A nanobody against a CBS domain-containing protein

The starting design was a nanobody of 116 residues, modelled with its CDR1 and CDR3 loops resting against a CBS domain-containing protein from Actinomycetes. Every structure and binding outcome described here was computed, and none was measured.

Target sequence: MTTARELMTSPAQCLSPDDTLVDAAKQLAQHDVGSMPVLENGRLVGVLTDRDIVVNGIAKGVDPASCSVRDVATRDVVCVDVDDDASVVAKVLADNQIRRVPVLDGDEVVGIVAQADVAVQMDVSTVGETVGAISEE

Starting design: QLQLVESGGGLVQAGGSMRLSCAASGSIYYFPMGWHRQAPGKQRELVAAIKLDGTNYDDSVKGRFTISRDNTKNTVYLQMNSLKVEDTAVYYCARSYKINSPPDYWGQGTQVTVSS

Predicted complex (target, then binder):
Amino acid sequence: MTTARELMTSPAQCLSPDDTLVDAAKQLAQHDVGSMPVLENGRLVGVLTDRDIVVNGIAKGVDPASCSVRDVATRDVVCVDVDDDASVVAKVLADNQIRRVPVLDGDEVVGIVAQADVAVQMDVSTVGETVGAISEE
Amino acid sequence: QLQLVESGGGLVQAGGSMRLSCAASGSIYYFPMGWHRQAPGKQRELVAAIKLDGTNYDDSVKGRFTISRDNTKNTVYLQMNSLKVEDTAVYYCARSYKINSPPDYWGQGTQVTVSS
Repeated sequence: MTTARELMTSPAQCLSPDDTLVDAAKQLAQHDVGSMPVLENGRLVGVLTDRDIVVNGIAKGVDPASCSVRDVATRDVVCVDVDDDASVVAKVLADNQIRRVPVLDGDEVVGIVAQADVAVQMDVSTVGETVGAISEE
Repeated sequence: QLQLVESGGGLVQAGGSMRLSCAASGSIYYFPMGWHRQAPGKQRELVAAIKLDGTNYDDSVKGRFTISRDNTKNTVYLQMNSLKVEDTAVYYCARSYKINSPPDYWGQGTQVTVSS
């Protein structure tokens, strides 16, 4: 069975809670991604999206050059384990209406699985559920 | 694939205490973990859940049951005190991504029987 380990992109590019929103935006742009995990002292503590920067930062009048990732990032982190089956990963993406999920090996973030990675590797019924949930955004 | 193995069940007198253990084959630190139970003829119900920032209990067990975990041993515990006949059920350990989401993985279950 295909697991998150085979699906994931490695290494995971991560942010610090102390990065500014400008730093974070540059990282998102550089890596051509819409979200990145936030690590503090080697521990996953949040996720920051480009939407978070716009909606919870700029739209609220913060100065993105001085506002930190810590103040804007989503702290309720959803993740999967390297040994989770691809069908579990698909369900997690669909249930949480997210396009990317961090992959953990023990306490370490070791990669990211995107919706597209799941779509390539899974049977038709699982693929249908994942795509349907995400298209609701 | 994650394996969850429950132990510690058995027969106990009403008013007694019992501790269930759930050994996980992988890390549980970032995942909500829960104990569910299913009495004969009833639906499986969440009893207690634990995540990084707190615990949650069904009202029928609040004050009597305590969920805890040891992340270094990848083990979740359910301490059950003041047991009642109504607590008789098969108890299952489970992992999910949120407390309210259906679990990803279930253990095989351990029988708890409370006699009067």

Residues are numbered sequentially along each chain, without an antibody numbering scheme. In the binder's CDR1, S27 lay against target G106 and hydrogen-bonded to target D107, while Y29 engaged target R43. Binder Y30 hydrogen-bonded to the backbone of target L44 and sat among the target's L44, C79, L104 and D107, and binder F31 covered target C79, V80 and D81. In CDR3, R95 formed a salt bridge with target D84, to which binder Y105 made a hydrogen bond. Binder Y97 and D104 faced a target helix, the former at K91, V92 and D95 and the latter at V88. Each candidate was made from the best design so far, called the parent sequence, and compared with it.

The first candidate carried Y30L, and the prediction was that the nanobody would bind far worse if this mutation were made. The tyrosine had supplied both a ring for the hydrophobic patch around target L44 and a hydroxyl for that residue's backbone. Leucine has neither, although the complex was too uncertain to show where it lay.

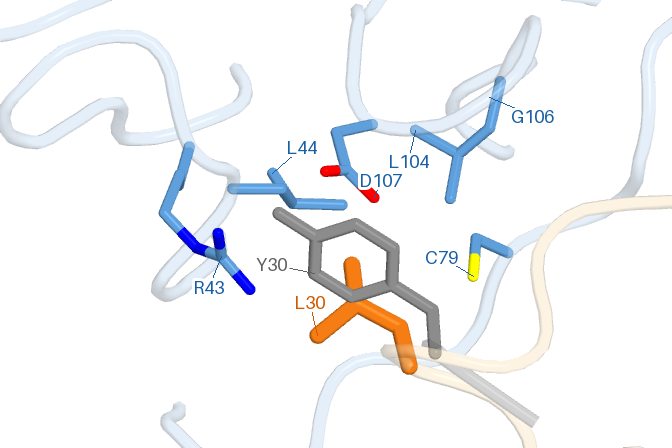
Y30L near target L44, C79, L104 and D107, with the old side chain in gray, the new one in orange and target residues in blue. Throughout, dashed lines are the polar contacts of just the one model drawn; the text goes by what most predictions agree on, which may be fewer bonds.

Carrying D104R, the nanobody was predicted to be a weaker binder than the parent sequence. The aspartate had rested against target V88, and the arginine could not be placed reliably. One possible reason is that a long, positive side chain was poorly suited to the neighbourhood of target K91.

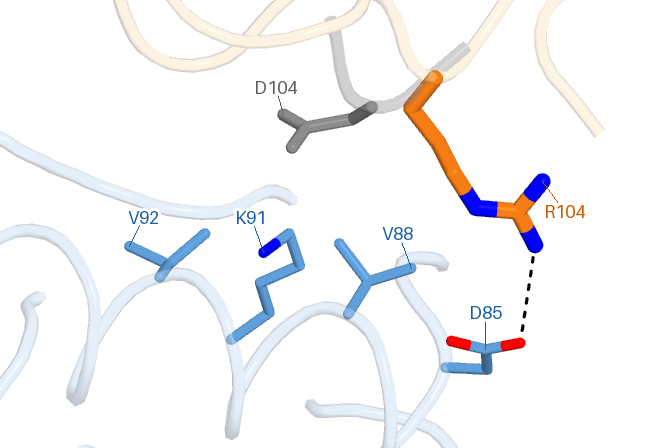
D104R beside target D85, V88, K91 and V92.

As for F31S, this candidate was computed to bind much more loosely. The phenylalanine had spread across target C79, V80 and D81. No dependable arrangement emerged for the serine, but so small and polar a side chain presumably left that surface uncovered.

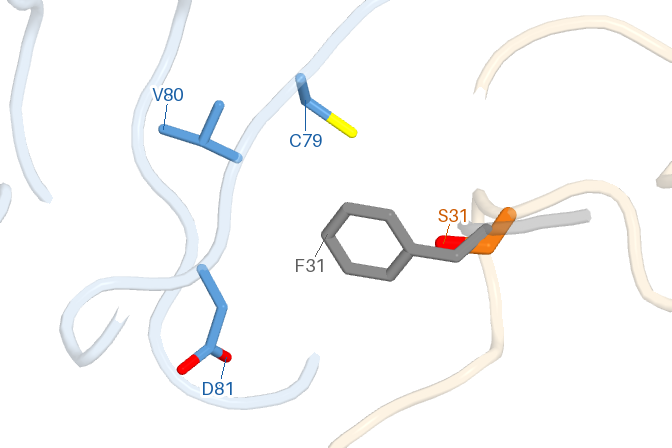
F31S beside target C79, V80 and D81.

The next prediction indicated that Y29L would make binding weaker. The tyrosine had leaned on target R43 and hydrogen-bonded to it. A leucine side chain cannot make such a bond, which may explain the loss, though the model gave no trustworthy view of its contacts. The starting design remained the parent sequence.

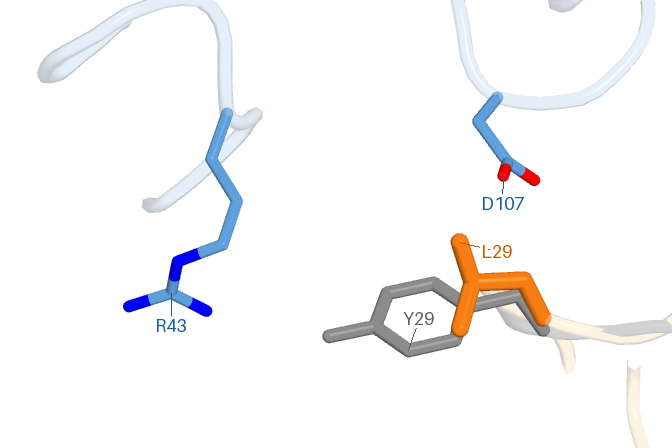
Y29L beside target R43 and D107.

With D104L, the modelled complex seemed more tightly bound. Where the aspartate had touched target V88, the leucine lay against target K91. Binder Y97 also shifted, giving up its packing against target D95 while gaining contact with target V80 and V88 and a hydrogen bond to target D84. A nonpolar side chain plausibly suited the helix's valines and the hydrocarbon stem of its lysine better than either charged residue did. D104L was carried forward.

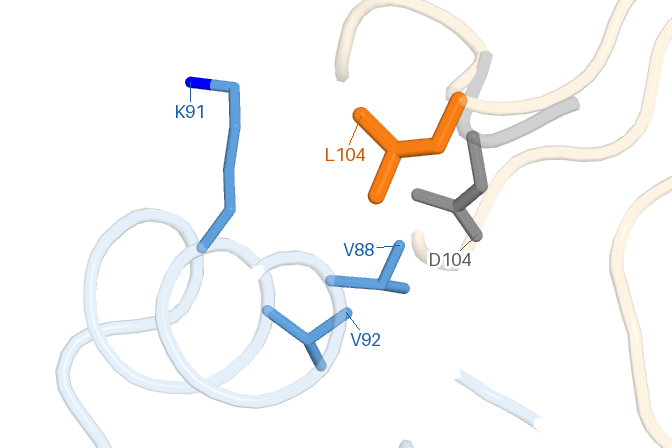
D104L beside target V88, K91 and V92.

If P32A were added, the nanobody was expected to bind far better. Neither proline nor alanine made lasting contact with the target, so the effect appeared indirect. Binder K51 gained a hydrogen bond to the backbone of target V77, and binder Y97 left target V80 to lie against target V78 and hydrogen-bond to target D95. Binder Y30 and F31 both lost touch with target C79. Removing proline's backbone constraint may have let the loops settle differently. P32A joined D104L in the parent sequence.

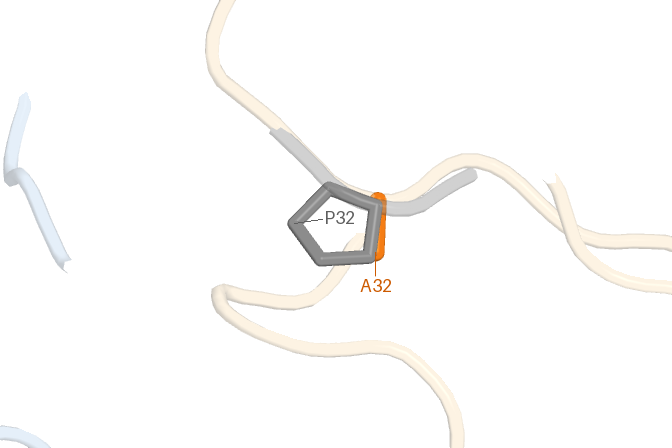
P32A in the binder's CDR1, with no target residue near enough to be drawn.

Carrying Y30L in this new background, the nanobody was predicted to be a weaker binder than the parent sequence. The leucine kept contact with target L44 and L104 and reached target C79, but lost the hydrogen bond to the L44 backbone and the contact with target D107. Purely aliphatic packing apparently did not replace what the tyrosine had offered.

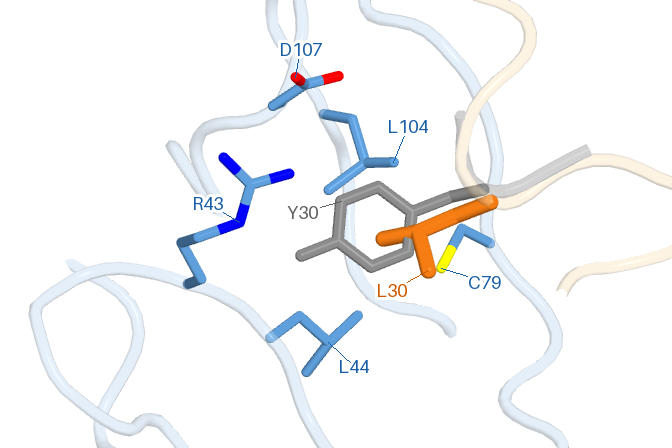
Y30L beside target R43, L44, C79, L104 and D107.

In the case of S27N, computed binding was about the same as for the parent sequence. Asparagine preserved the serine's contacts with target G106 and D107 and added a hydrogen bond to the G106 backbone. Binder F31 regained target C79, while binder Y30 lost target D107 and binder Y97 lost target V78. These changes may have cancelled out, and the serine was retained.

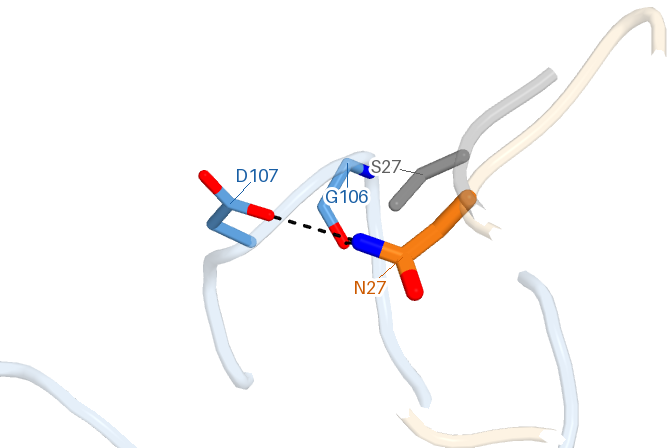
S27N beside target G106 and D107.

According to the prediction, D53R in CDR2 would make binding weaker. The aspartate had sat close to the like charge of target D76, but the arginine came to rest against target R75, another like charge. Because this target loop has opposite charges side by side, the reversal probably just exchanged one repulsion for another.

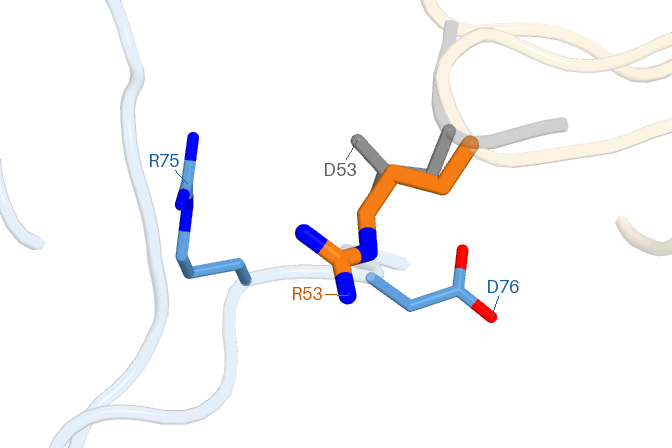
D53R beside target R75 and D76.

With Y105W, the modelled complex seemed far more loosely bound. Tryptophan still touched target D84 and extended to target V88, but the hydrogen bond to D84 disappeared, as did the contact between binder F31 and target D81. A well-placed hydroxyl appeared to be worth more here than a larger ring.

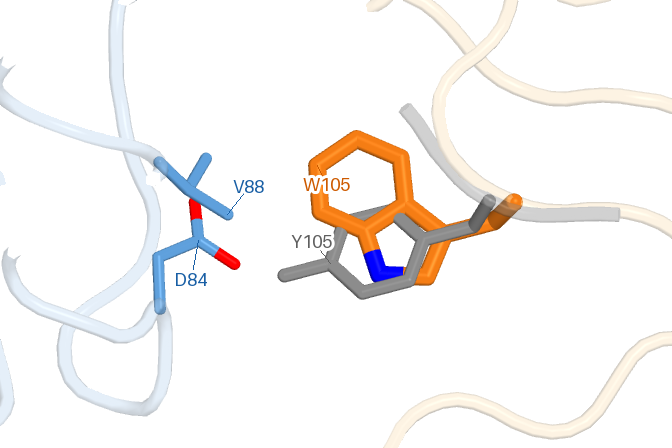
Y105W beside target D84 and V88.

If Y30W were made, the nanobody was expected to bind about equally well. Tryptophan lost the backbone hydrogen bond and the contact with target D107, but stayed on target L44 and L104 and added target V45 and V77. Binder K51 and L52 also came against target D76. The broader packing may have offset the losses, and the mutation was not kept.

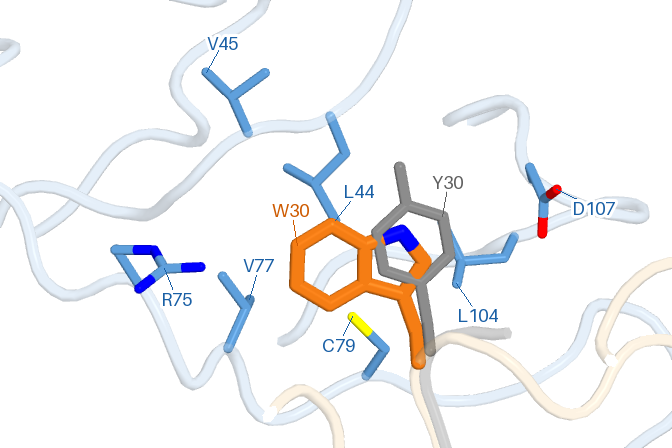
Y30W among target L44, V45, V77, L104 and D107.

Carrying Y29T, the nanobody was predicted to be a stronger binder than the parent sequence. The position changed partners: tyrosine had engaged target R43, whereas threonine lay against target D107 and hydrogen-bonded to it. Binder F31 also recovered its contact with target C79. Given the earlier result with leucine, the benefit probably came from a hydroxyl on a short side chain more than from simply removing the ring. Y29T was carried forward.

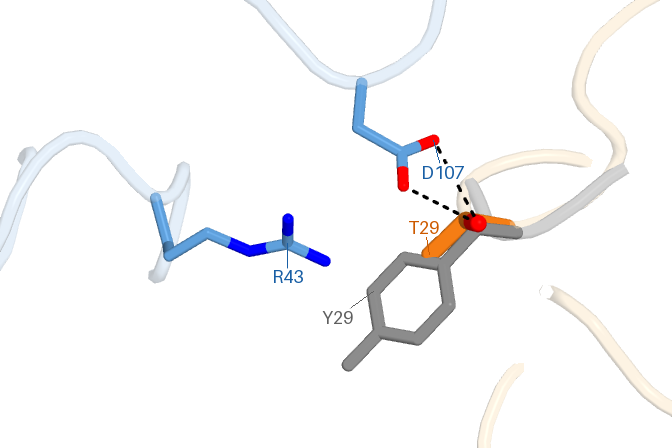
Y29T beside target R43 and D107.

As for Y30N, the candidate was computed to bind much like the new parent sequence. Of the tyrosine's contacts, asparagine retained only the one with target L104. The contacts did not explain why so much could be lost at no apparent cost, and the tyrosine stayed.

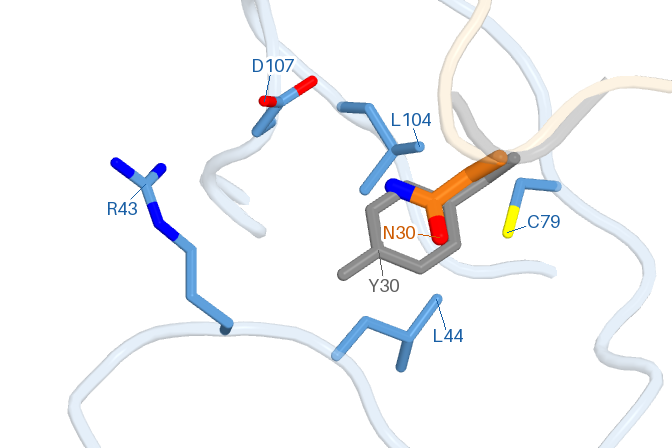
Y30N near target L44, C79, L104 and D107.

The prediction for S27L was that it would make binding far weaker. Leucine touched target G106 and D107 but could not reproduce the serine's hydrogen bond to D107, and binder T29 lost its hold on that aspartate as well. Since asparagine had been tolerated, the position seemed to need a hydrogen-bond donor.

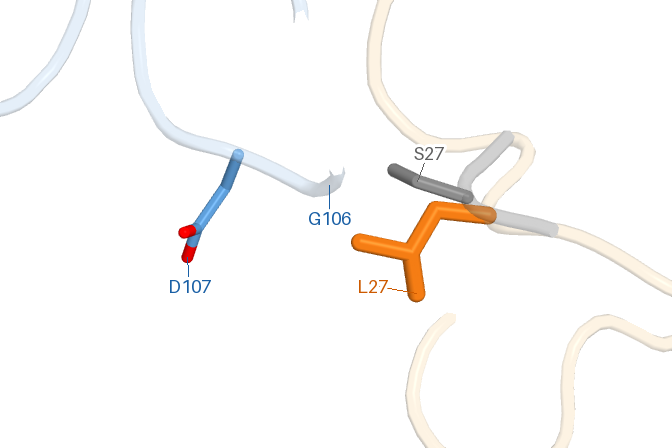
S27L beside target G106 and D107.

With R95I, the computed complex seemed much more loosely bound. Isoleucine could not replace the arginine's salt bridge to target D84, and no reliable binding geometry was found for it. That charge pair was probably an anchor for CDR3.

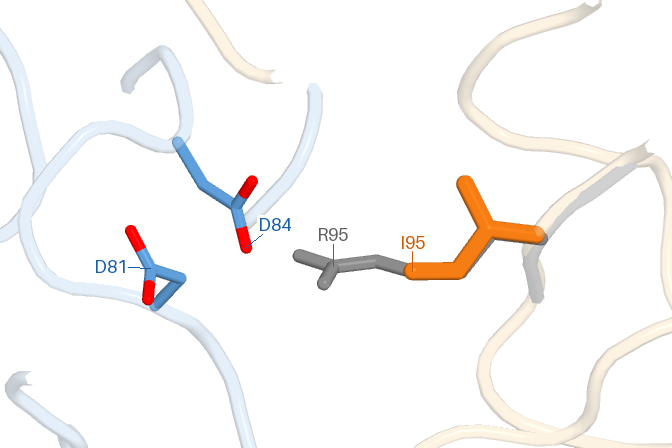
R95I laid onto the earlier design's pose, near target D81 and D84.

If K51R were made, the nanobody was expected to bind worse. Arginine kept the lysine's salt bridge to target D76 and its hydrogen bond to the backbone of target V77, but no longer packed against D76. Binder K98 gained a salt bridge to the same aspartate. The bulkier arginine may have fitted less closely, though the contacts gave no clear explanation.

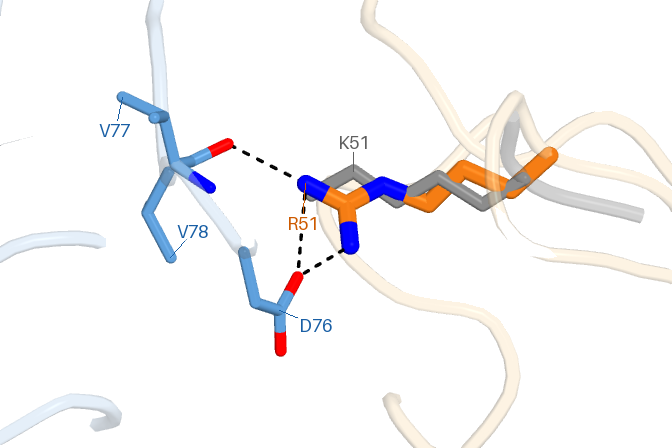
K51R beside target D76, V77 and V78.

Carrying Y30H, the nanobody was predicted to bind about as well as the parent sequence. Histidine remained on target L44 and L104, without the backbone hydrogen bond or the contact with target D107. Like the tryptophan and asparagine candidates, it suggested that this bond was dispensable, and like them it was not adopted.

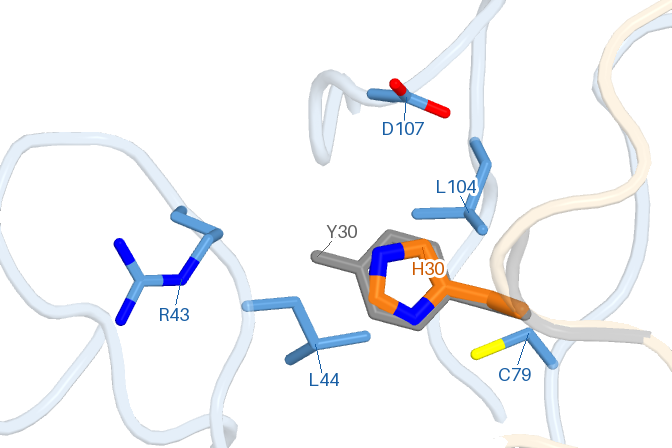
Y30H near target L44, C79, L104 and D107.

By prediction, Y97F would make binding weaker. Phenylalanine still lay against target V78, D95 and N96, but lost the hydrogen bond to D95 and the contact with target V92. The two side chains differ only by a hydroxyl, which likely helped hold the ring against the helix.

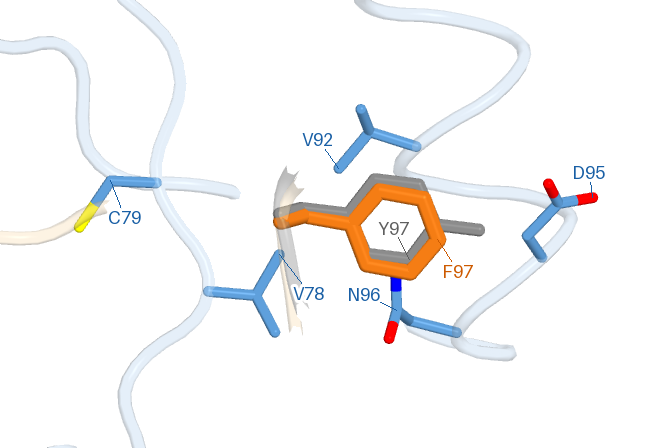
Y97F beside target V78, V92, D95 and N96.

The best design overall was therefore Y29T+P32A+D104L. It was predicted to bind far better than the starting design, and its interface was modelled with confidence.

Final design: QLQLVESGGGLVQAGGSMRLSCAASGSITYFAMGWHRQAPGKQRELVAAIKLDGTNYDDSVKGRFTISRDNTKNTVYLQMNSLKVEDTAVYYCARSYKINSPPLYWGQGTQVTVSS

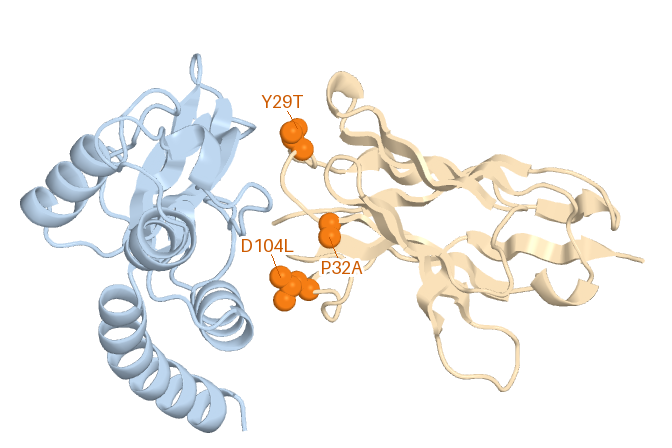
The whole final complex, with the target in pale blue, the binder in pale orange and the side chains of Y29T+P32A+D104L as orange spheres.

Against this target, the predictions favored a binder that gave the surface aspartates well-matched polar partners. Short hydrogen-bond donors at binder positions 27 and 29 served target D107, lysine at 51 served target D76, arginine at 95 and tyrosine at 105 served target D84, and tyrosine at 97 served target D95. For packing, they favored phenylalanine at binder position 31, over target C79 to D81, and leucine at binder position 104, against target V88 and K91. Alanine was much preferred to proline at binder position 32, despite making no steady contact. Binder position 30 was the most accommodating, accepting tyrosine, tryptophan, histidine or asparagine, all of which have a flat group with some polarity.

The predictions disfavored leucine at binder positions 27, 29 and 30, arginine at 51, 53 and 104, and the loss of the ring at 31, the charge at 95 or the hydroxyl at 97 or 105. Even conservative substitutions lowered predicted binding at 51, 97 and 105, where the existing side chain already met a target aspartate.